# Side-chain substitutions in a nanobody against a DUF1801 protein

Our target was a DUF1801 domain-containing protein from Chloroflexota.

Target sequence: MNESPAETDPLEAFLAGYSPDVRALALKARALVLDVMPGLLEQVDVPGKLLGYGWTATYKDTICVIMPLKAGVNLGFARGVDLPDPERLLTGTGKRARHVRLGTPADVERPALRVLLEAAAAAR

Starting nanobody, numbered sequentially like the target: QVQLVESGGGLAKPGGSLRLSCVATGTVFYILAMGWYRQAPGKDRELVAEIFRFGAIKYADSVKGRFTISRDDAKNAVYLQMSDLKSEDTAVYYCNIVRPDPGSFVGDYTPYWGQGTRVTVSS

Structure prediction before any mutation:
Amino acid sequence: MNESPAETDPLEAFLAGYSPDVRALALKARALVLDVMPGLLEQVDVPGKLLGYGWTATYKDTICVIMPLKAGVNLGFARGVDLPDPERLLTGTGKRARHVRLGTPADVERPALRVLLEAAAAAR
Amino acid sequence: QVQLVESGGGLAKPGGSLRLSCVATGTVFYILAMGWYRQAPGKDRELVAEIFRFGAIKYADSVKGRFTISRDDAKNAVYLQMSDLKSEDTAVYYCNIVRPDPGSFVGDYTPYWGQGTRVTVSS
């Protein structure tokens, strides 16, 4: 009775182009991001091949991004250079941006990753 | 490799209108923001209006309700409709686009600027 015409969830449509393992990993990383920072706005950026997370819809307020890859997922931090990273999870050579490469669900479960996200949230 | 060409500046009277145009050419795919900044003599460059990739728009408080930013994606163009002009609007207006650095996330950006178009509002 209340079934609408098939609704395409933008997130589901975006992830459909990736393998099941990459989709599951991206969703697990997403769950962590939103658990640490539940008030973030999510932007599905199909041309940019990423999920953007920030306090407003502008690129200037982006905190982090989830970038599904052919194998694995990068969790990018817009100001990663400024984050304390004693476990050396962050890589990258950009001016400000750093990322953590996630290959398995266990990589998402590392306590140090949550700590990085908490630090990104606090740096606001 | 990005060129920005502004037009539409000139002399206006208080209460008048002008329309600025800016066309971007070159490596112009995946633009994070397009906008207008202005610089009056002896002052710092200030934001006038920005339109962001996902449609959000910001205006400086001093122009809100008087200026309207818009874009034409087919032409990679951004426009500023200026109405109810005041002497305080006298400045050089610069077109701006922002793109990500090559191989980067949204955290590393490069702004590109036009050479500016002068707007003078006087009696």
């Amino acid at each position: 009775m209340n079934e609408s015409p098939a609704e395409t969830d933008p997130l589901e449509a975006f992830l459909a182009g990736y393998s099941p393992d990459v989709r599951a990993l991206a969703l697990k990383a997403r769950a962590l991001v939103l658990d640490v920072m539940p008030g973030l706005l999510e932007q599905v950026d199909v041309p940019g091949k990423l999920l953007g997370y920030g306090w407003t819809a502008t690129y200037k307020d982006t905190i982090c991004v989830i970038m599904p890859l052919k194998a694995g997922v990068n969790l990018g931090f817009a100001r990663g250079v400024d984050l304390p990273d004693p476990e050396r999870l962050l890589t990258g050579t950009g001016k400000r941006a750093r990322h953590v490469r996630l290959g398995t669900p266990a990589d998402v479960e590392r306590p140090a990753l949550r700590v990085l996200l908490e630090a990104a949230a606090a740096a606001r | 490799q990005v060129q920005l060409v502004e037009s539409g500046g000139g002399l206006a009277k208080p209460g008048g209108s002008l329309r600025l145009s800016c066309v971007a050419t070159g490596t112009v795919f995946y633009i994070l923001a397009m906008g207008w900044y202005r610089q009056a003599p002896g002052k710092d460059r200030e934001l006038v209006a920005e339109i962001f990739r996902f449609g959000a728009i910001k205006y400086a408080d001093s122009v809100k309700g008087r200026f309207t930013i818009s874009r034409d994606d087919a032409k990679n163009a951004v426009y500023l409709q200026m109405s109810d002009l005041k002497s305080e609007d006298t400045a050089v207006y610069y077109c701006n686009i922002v793109r990500p650095d090559p191989g980067s996330f949204v955290g590393d950006y490069t702004p590109y600027w036009g050479q500016g178009t002068r707007v003078t509002v006087s009696s």

All structures and binding effects here are model predictions, and experiments might show something different.

## Round 1: Arg53 to Lys

Applied to the starting nanobody, our first template, Arg53 to Lys was predicted to be roughly binding-neutral. In CDR2, arginine had formed a salt bridge with target Asp45. Lysine preserved it, suggesting that either positive side chain could serve. We kept arginine.

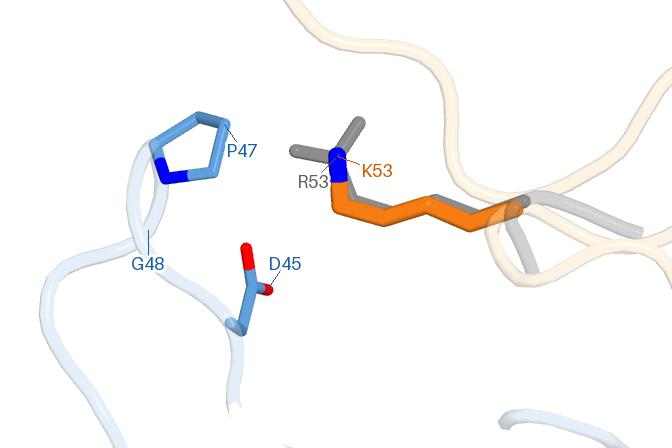
Arg53 to Lys near target Asp45, Pro47 and Gly48, with the old side chain gray, the new one orange and target residues blue. Only one of the repeated predictions is pictured each time, with dashes for its possible hydrogen bonds; the discussion ignores those that don't recur across predictions.

## Round 2: Asp108 to Asn

Compared with the template, the binder carrying Asp108 to Asn showed a large predicted loss of affinity, with no reliable pose. This CDR3 aspartate had hydrogen-bonded to the backbone of target Lys95, Arg96 and Ala97. Asparagine is similar in size but neutral, so that loop probably needed a carboxylate to receive its backbone NH groups.

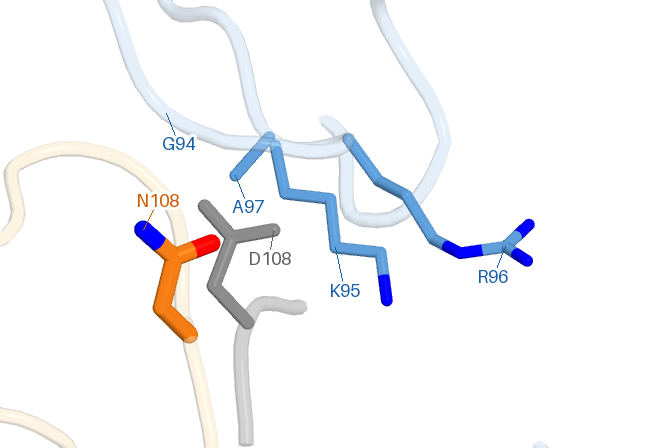
Asp108 to Asn, overlaid on the template's pose, beside target residues Gly94 through Ala97.

## Round 3: Phe54 to Tyr, Gly107 to Asp

The variant combining Phe54 to Tyr and Gly107 to Asp sharply reduced modelled affinity and gave no convincing complex. Phe54 had rested against target Gln43 and Asp45, while Gly107 had grazed target Ala78, Arg96 and Ala97. Aspartate may have crowded that loop, but the two effects could not be separated.

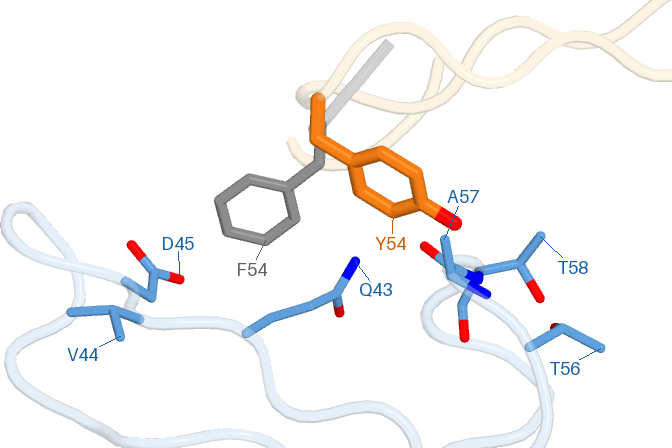
Phe54 to Tyr, overlaid on the template's pose, near target Gln43 and Asp45.

## Round 4: Asp108 to Asn, Tyr109 to His

Asp108 to Asn with Tyr109 to His was highly unfavorable for predicted binding, leaving the pose uncertain. Tyr109 had lain against target Tyr59 and hydrogen-bonded to its backbone. Since Asn108 alone had already unsettled the complex, we learned little about histidine.

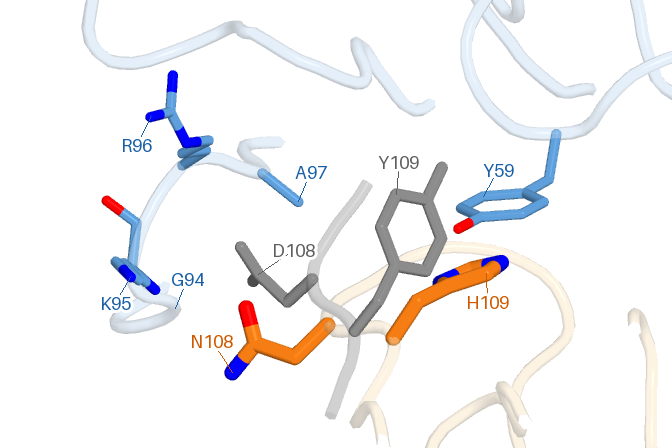
Asp108 to Asn and Tyr109 to His, overlaid on the template's pose, near target Tyr59 and Gly94 through Ala97.

## Round 5: Phe54 to Glu

On the template, Phe54 to Glu disfavored binding in the model. Glutamate left target Gln43 and Asp45 for Ala57 and Thr58, hydrogen-bonding to the latter's backbone. That apparently could not repay the lost hydrophobic packing, and Asp45 may have repelled the new charge.

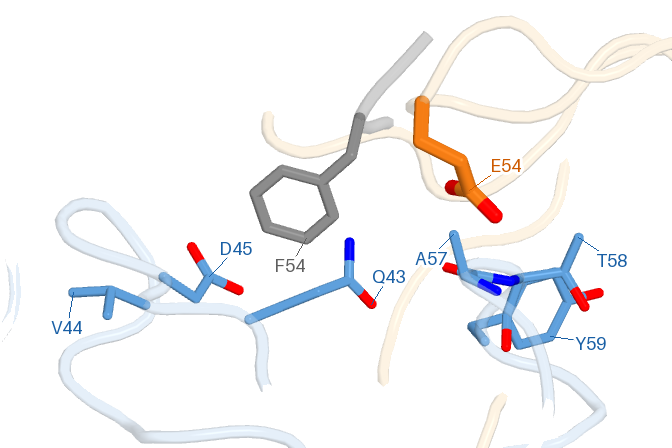
Phe54 to Glu among target Gln43, Asp45, Ala57 and Thr58.

## Round 6: Phe52 to Asn, Phe54 to Leu

Relative to the template, the binder with Phe52 to Asn and Phe54 to Leu gained predicted affinity. Phe52 had leaned on target Thr58 and Tyr59; asparagine instead hydrogen-bonded to target Gln43 and the Ala57 backbone. Leucine maintained the packing against target Gln43 and Asp45. A small polar residue may have suited the exposed backbone, although neither substitution was tested alone. This became the template.

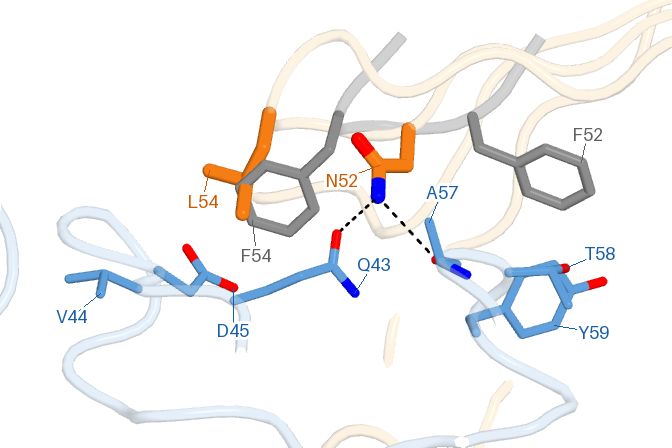
Phe52 to Asn and Phe54 to Leu near target Gln43, Asp45, Ala57, Thr58 and Tyr59.

## Round 7: Gly107 to Arg, Asp108 to Arg

Changing Gly107 to Arg and Asp108 to Arg greatly reduced computed affinity, and no dependable pose emerged. Gly107 had made a backbone hydrogen bond to target Arg96, with Asp108 holding the same loop. Two long, positive side chains were probably ill suited to a loop bearing Lys95 and Arg96.

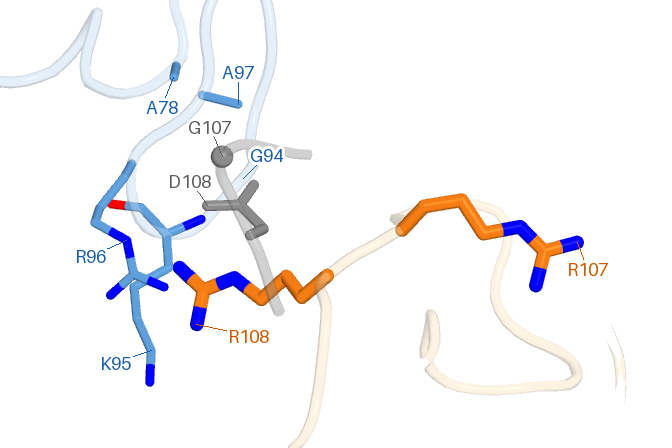
Gly107 to Arg and Asp108 to Arg, overlaid on the template's pose, near target Ala78, Lys95 and Arg96.

## Round 8: Leu32 to Phe, Phe105 to Ile

Leu32 to Phe with Phe105 to Ile was very unfavorable for modelled binding. Position 32, in CDR1, still touched target Tyr59. But Phe105 had covered target Val65, Met67, Gly76, Phe77 and Ala97, and isoleucine reached only Met67. Uncovering that hydrophobic patch was a plausible cause, though Phe32 may have contributed.

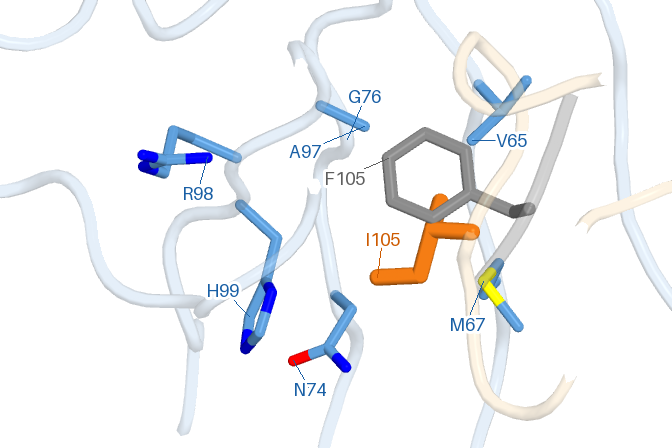
Phe105 to Ile near target Val65, Met67, Gly76 and Ala97.

## Round 9: Leu32 to Met, Tyr109 to Leu

Applied together, Leu32 to Met and Tyr109 to Leu strongly disfavored predicted binding, and the binder could not be placed reliably. Both original residues had nestled against target Tyr59. The replacements were hydrophobic too, so shape or aromatic character may have mattered.

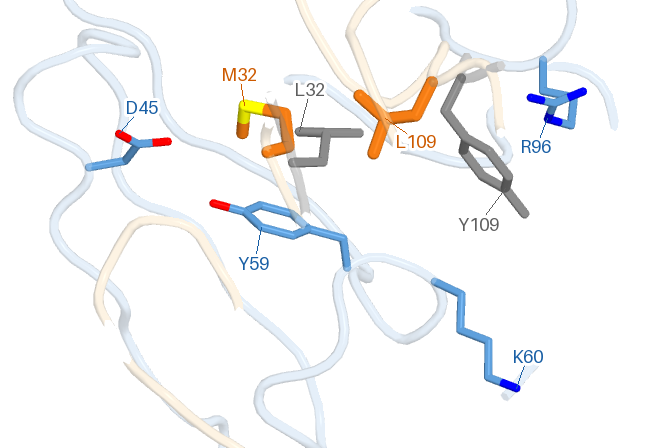
Leu32 to Met and Tyr109 to Leu near target Tyr59, Lys60 and Arg96.

## Round 10: Gly107 to Trp, Asp108 to Glu

Against the template, the binder carrying Gly107 to Trp and Asp108 to Glu showed a steep loss of computed affinity and no trustworthy pose. Both positions had hydrogen-bonded to the target loop around Arg96. Glutamate kept the charge, but its extra length, or tryptophan's bulk, may have spoiled the fit.

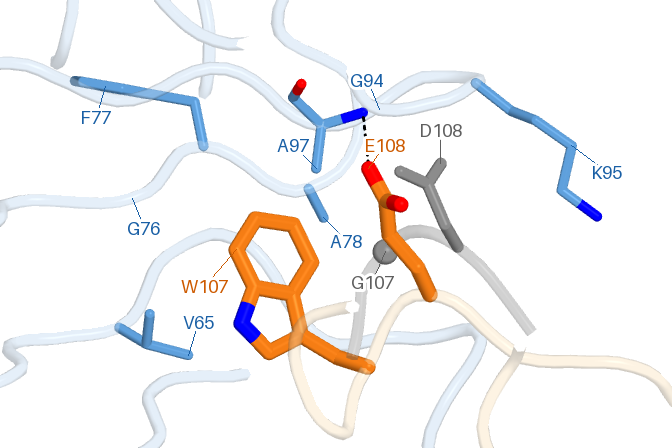
Gly107 to Trp and Asp108 to Glu near target Phe77, Ala78, Lys95 and Ala97.

## Round 11: Leu32 to Arg, Tyr109 to Asp

The variant with Leu32 to Arg and Tyr109 to Asp was predicted to bind far more weakly. Both positions still met target Tyr59, and Asp109 added a backbone hydrogen bond to target Lys95. However, binder Tyr30 lost target Asp45, Pro47 and Gly48. Charged groups were probably poor substitutes for the packing around Tyr59.

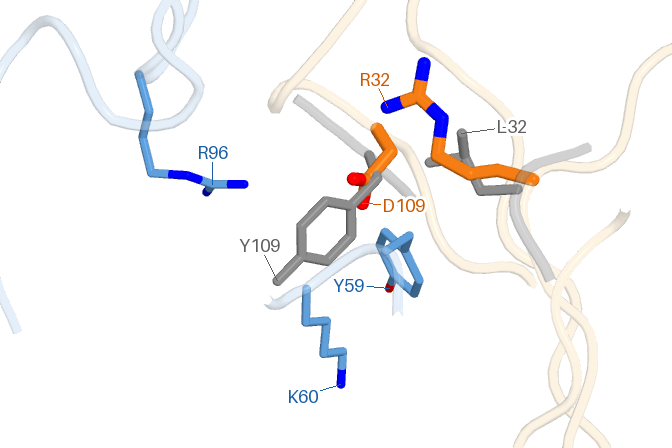
Leu32 to Arg and Tyr109 to Asp around target Tyr59, Lys60 and Arg96.

## Round 12: Leu32 to Val, Phe105 to Ser

Leu32 to Val with Phe105 to Ser was unfavorable for predicted binding. Valine scarcely reached target Tyr59, serine only brushed target Met67 and His99, and binder Tyr30 again lost its grip on Asp45. Both smaller side chains apparently gave up useful packing. The contacts did not explain why this cost less than round 8.

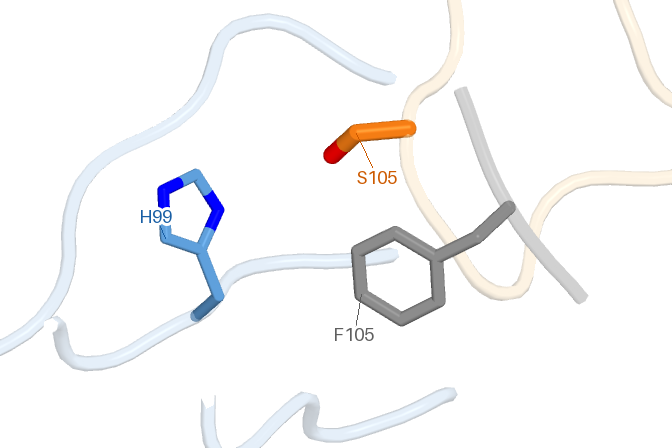
Phe105 to Ser near target His99, with the template overlaid on the new pose.

## Round 13: Leu54 to Trp

Introduced into the template, Leu54 to Trp favored binding in the model. Tryptophan retained target Gln43 and Asp45, extended to target Leu50 and Gly52, and hydrogen-bonded to Asp45. Its broad ring and NH donor seemed well matched to this strand surface. Binder Asn52 meanwhile traded its Gln43 hydrogen bond for one to the target's Tyr59 backbone. We adopted this template.

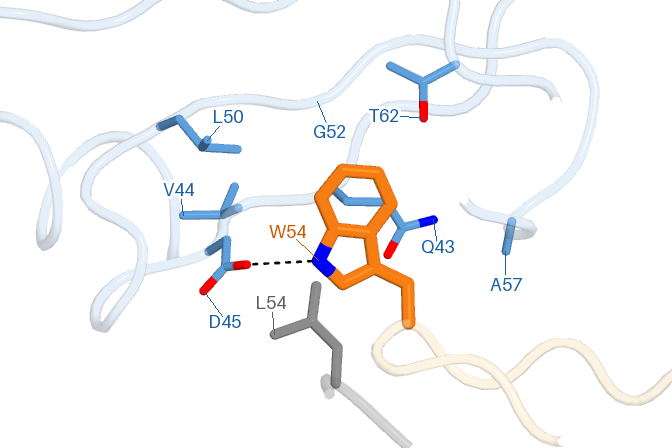
Leu54 to Trp near target Gln43, Asp45, Leu50 and Gly52.

## Round 14: Glu50 to Gly, Asn52 to Pro

Compared with the template, the binder bearing Glu50 to Gly and Asn52 to Pro lost predicted affinity. Glu50 had only skimmed target Tyr59, and glycine made no lasting contact. Proline gave up asparagine's hydrogen bond and its packing on target Thr58, while binder Arg53 lost its salt bridge. Either substitution could have reshaped CDR2.

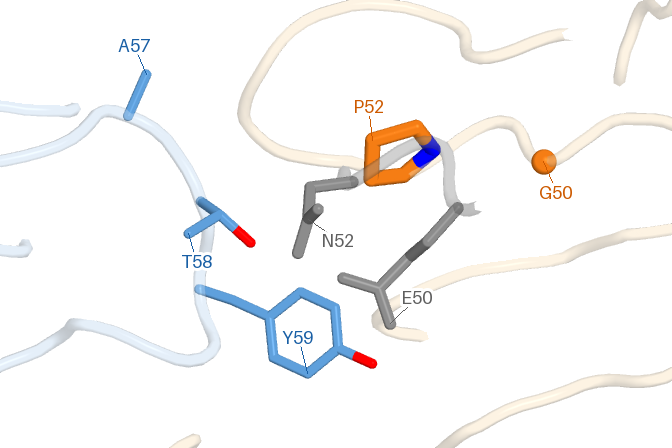
Glu50 to Gly and Asn52 to Pro beside target Ala57, Thr58 and Tyr59.

## Round 15: Pro111 to Asp

Pro111 to Asp markedly reduced modelled affinity. Proline had made no persistent target contact, whereas aspartate formed a salt bridge with target Lys60. Yet binder Tyr30 lost target Asp45 and Gly48, and binder Ala33 lost Tyr59. Proline may have been holding CDR3 in a shape that seated the whole binder.

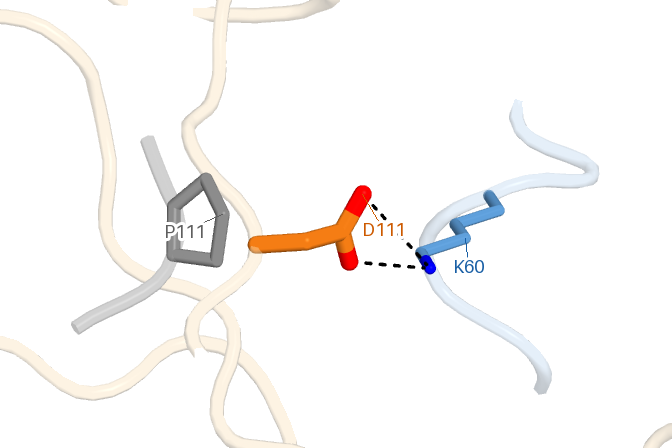
Pro111 to Asp beside target Lys60.

## Round 16: Lys58 to Glu, Pro111 to Asp

Lys58 to Glu with Pro111 to Asp was strongly unfavorable for computed binding. Binder position 58, previously clear of the target, now grazed target Thr56, Ala57 and Thr58. Asp111 again paired with target Lys60, but the pose shifted and binder Tyr30 lost its hydrogen bond, echoing Asp111 alone.

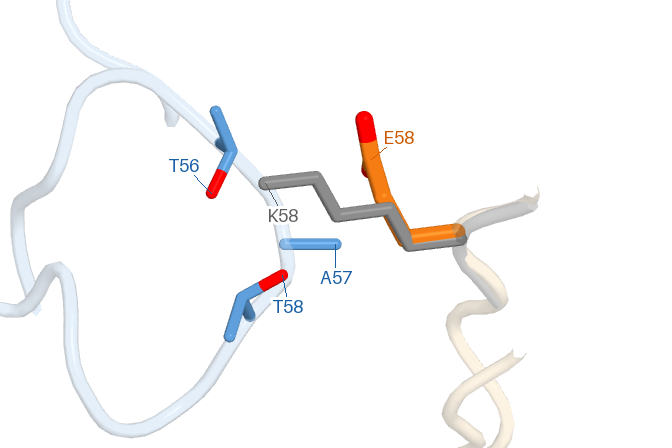
Lys58 to Glu near target Thr56, Ala57 and Thr58, with the template overlaid on the new pose.

## Round 17: Lys58 to Glu, Pro100 to Leu

On the template, Lys58 to Glu with Pro100 to Leu heavily disfavored predicted binding. Glutamate lightly touched target Thr58, and neither proline nor leucine at position 100 held a target contact. Binder Asn52 changed partners and Trp54 slipped off target Leu50, hinting at an indirect effect through loop shape.

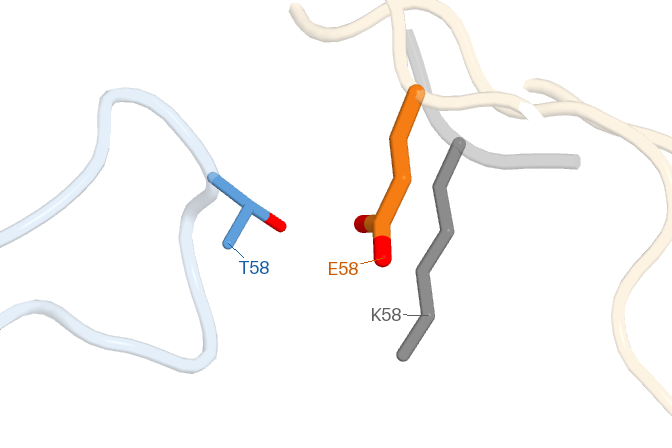
Lys58 to Glu near target Thr58.

## Round 18: Lys58 to Glu

Relative to the template, the binder carrying only Lys58 to Glu showed essentially no change in predicted affinity. Neither side chain engaged the target steadily. This pointed to the proline substitutions as the likely trouble in the previous two rounds. We kept lysine.

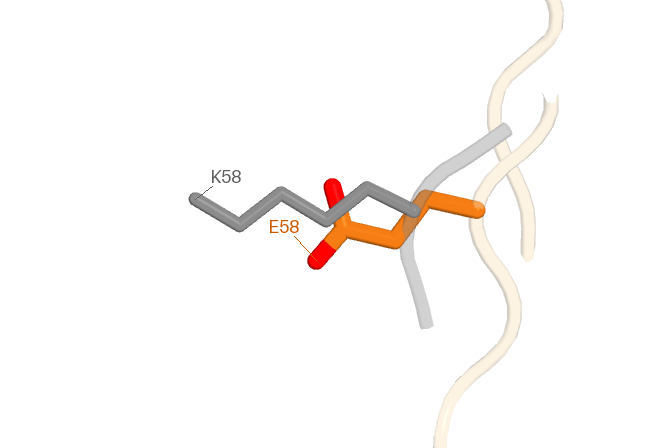
Lys58 to Glu, with no target residue close enough to draw.

## What the predictions favor

The best design came from round 13, with Asn52 and Trp54 replacing two starting phenylalanines. It had a confidently modelled interface and far better predicted binding than the start.

Final sequence: QVQLVESGGGLAKPGGSLRLSCVATGTVFYILAMGWYRQAPGKDRELVAEINRWGAIKYADSVKGRFTISRDDAKNAVYLQMSDLKSEDTAVYYCNIVRPDPGSFVGDYTPYWGQGTRVTVSS

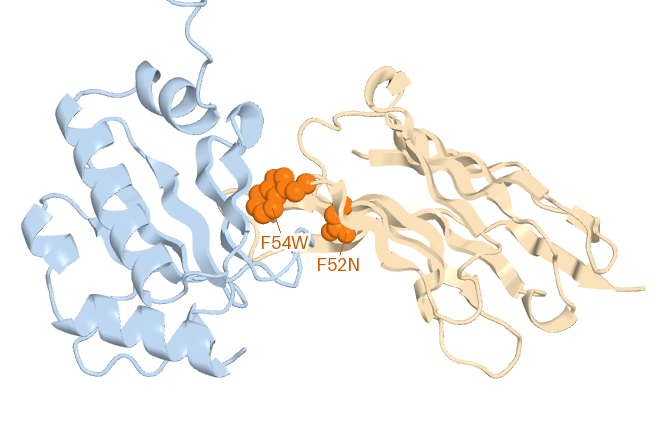
The final complex, with the target pale blue, the binder pale orange and side chains changed from the start as orange spheres.

Around target Asp45, the predictions favored tryptophan at binder position 54, a positive side chain at 53, and keeping Tyr30's hydrogen bond. Along target Thr58 and Tyr59, they favored small, polar Asn52, with Leu32 and Tyr109 packing on the tyrosine. Binder Phe105 suited the hydrophobic patch around target Met67, while Gly107 and the short carboxylate of Asp108 suited the loop from target Gly94 to Ala97. Evidence for binder positions 32, 52, 105, 107 and 109 came only from paired substitutions.

The predictions argued against neutralizing Asp108, enlarging Gly107, shrinking Phe105 or putting an acid at 54. They also favored preserving binder Pro111, even over a new salt bridge, and probably Pro100, although neither steadily touched the target.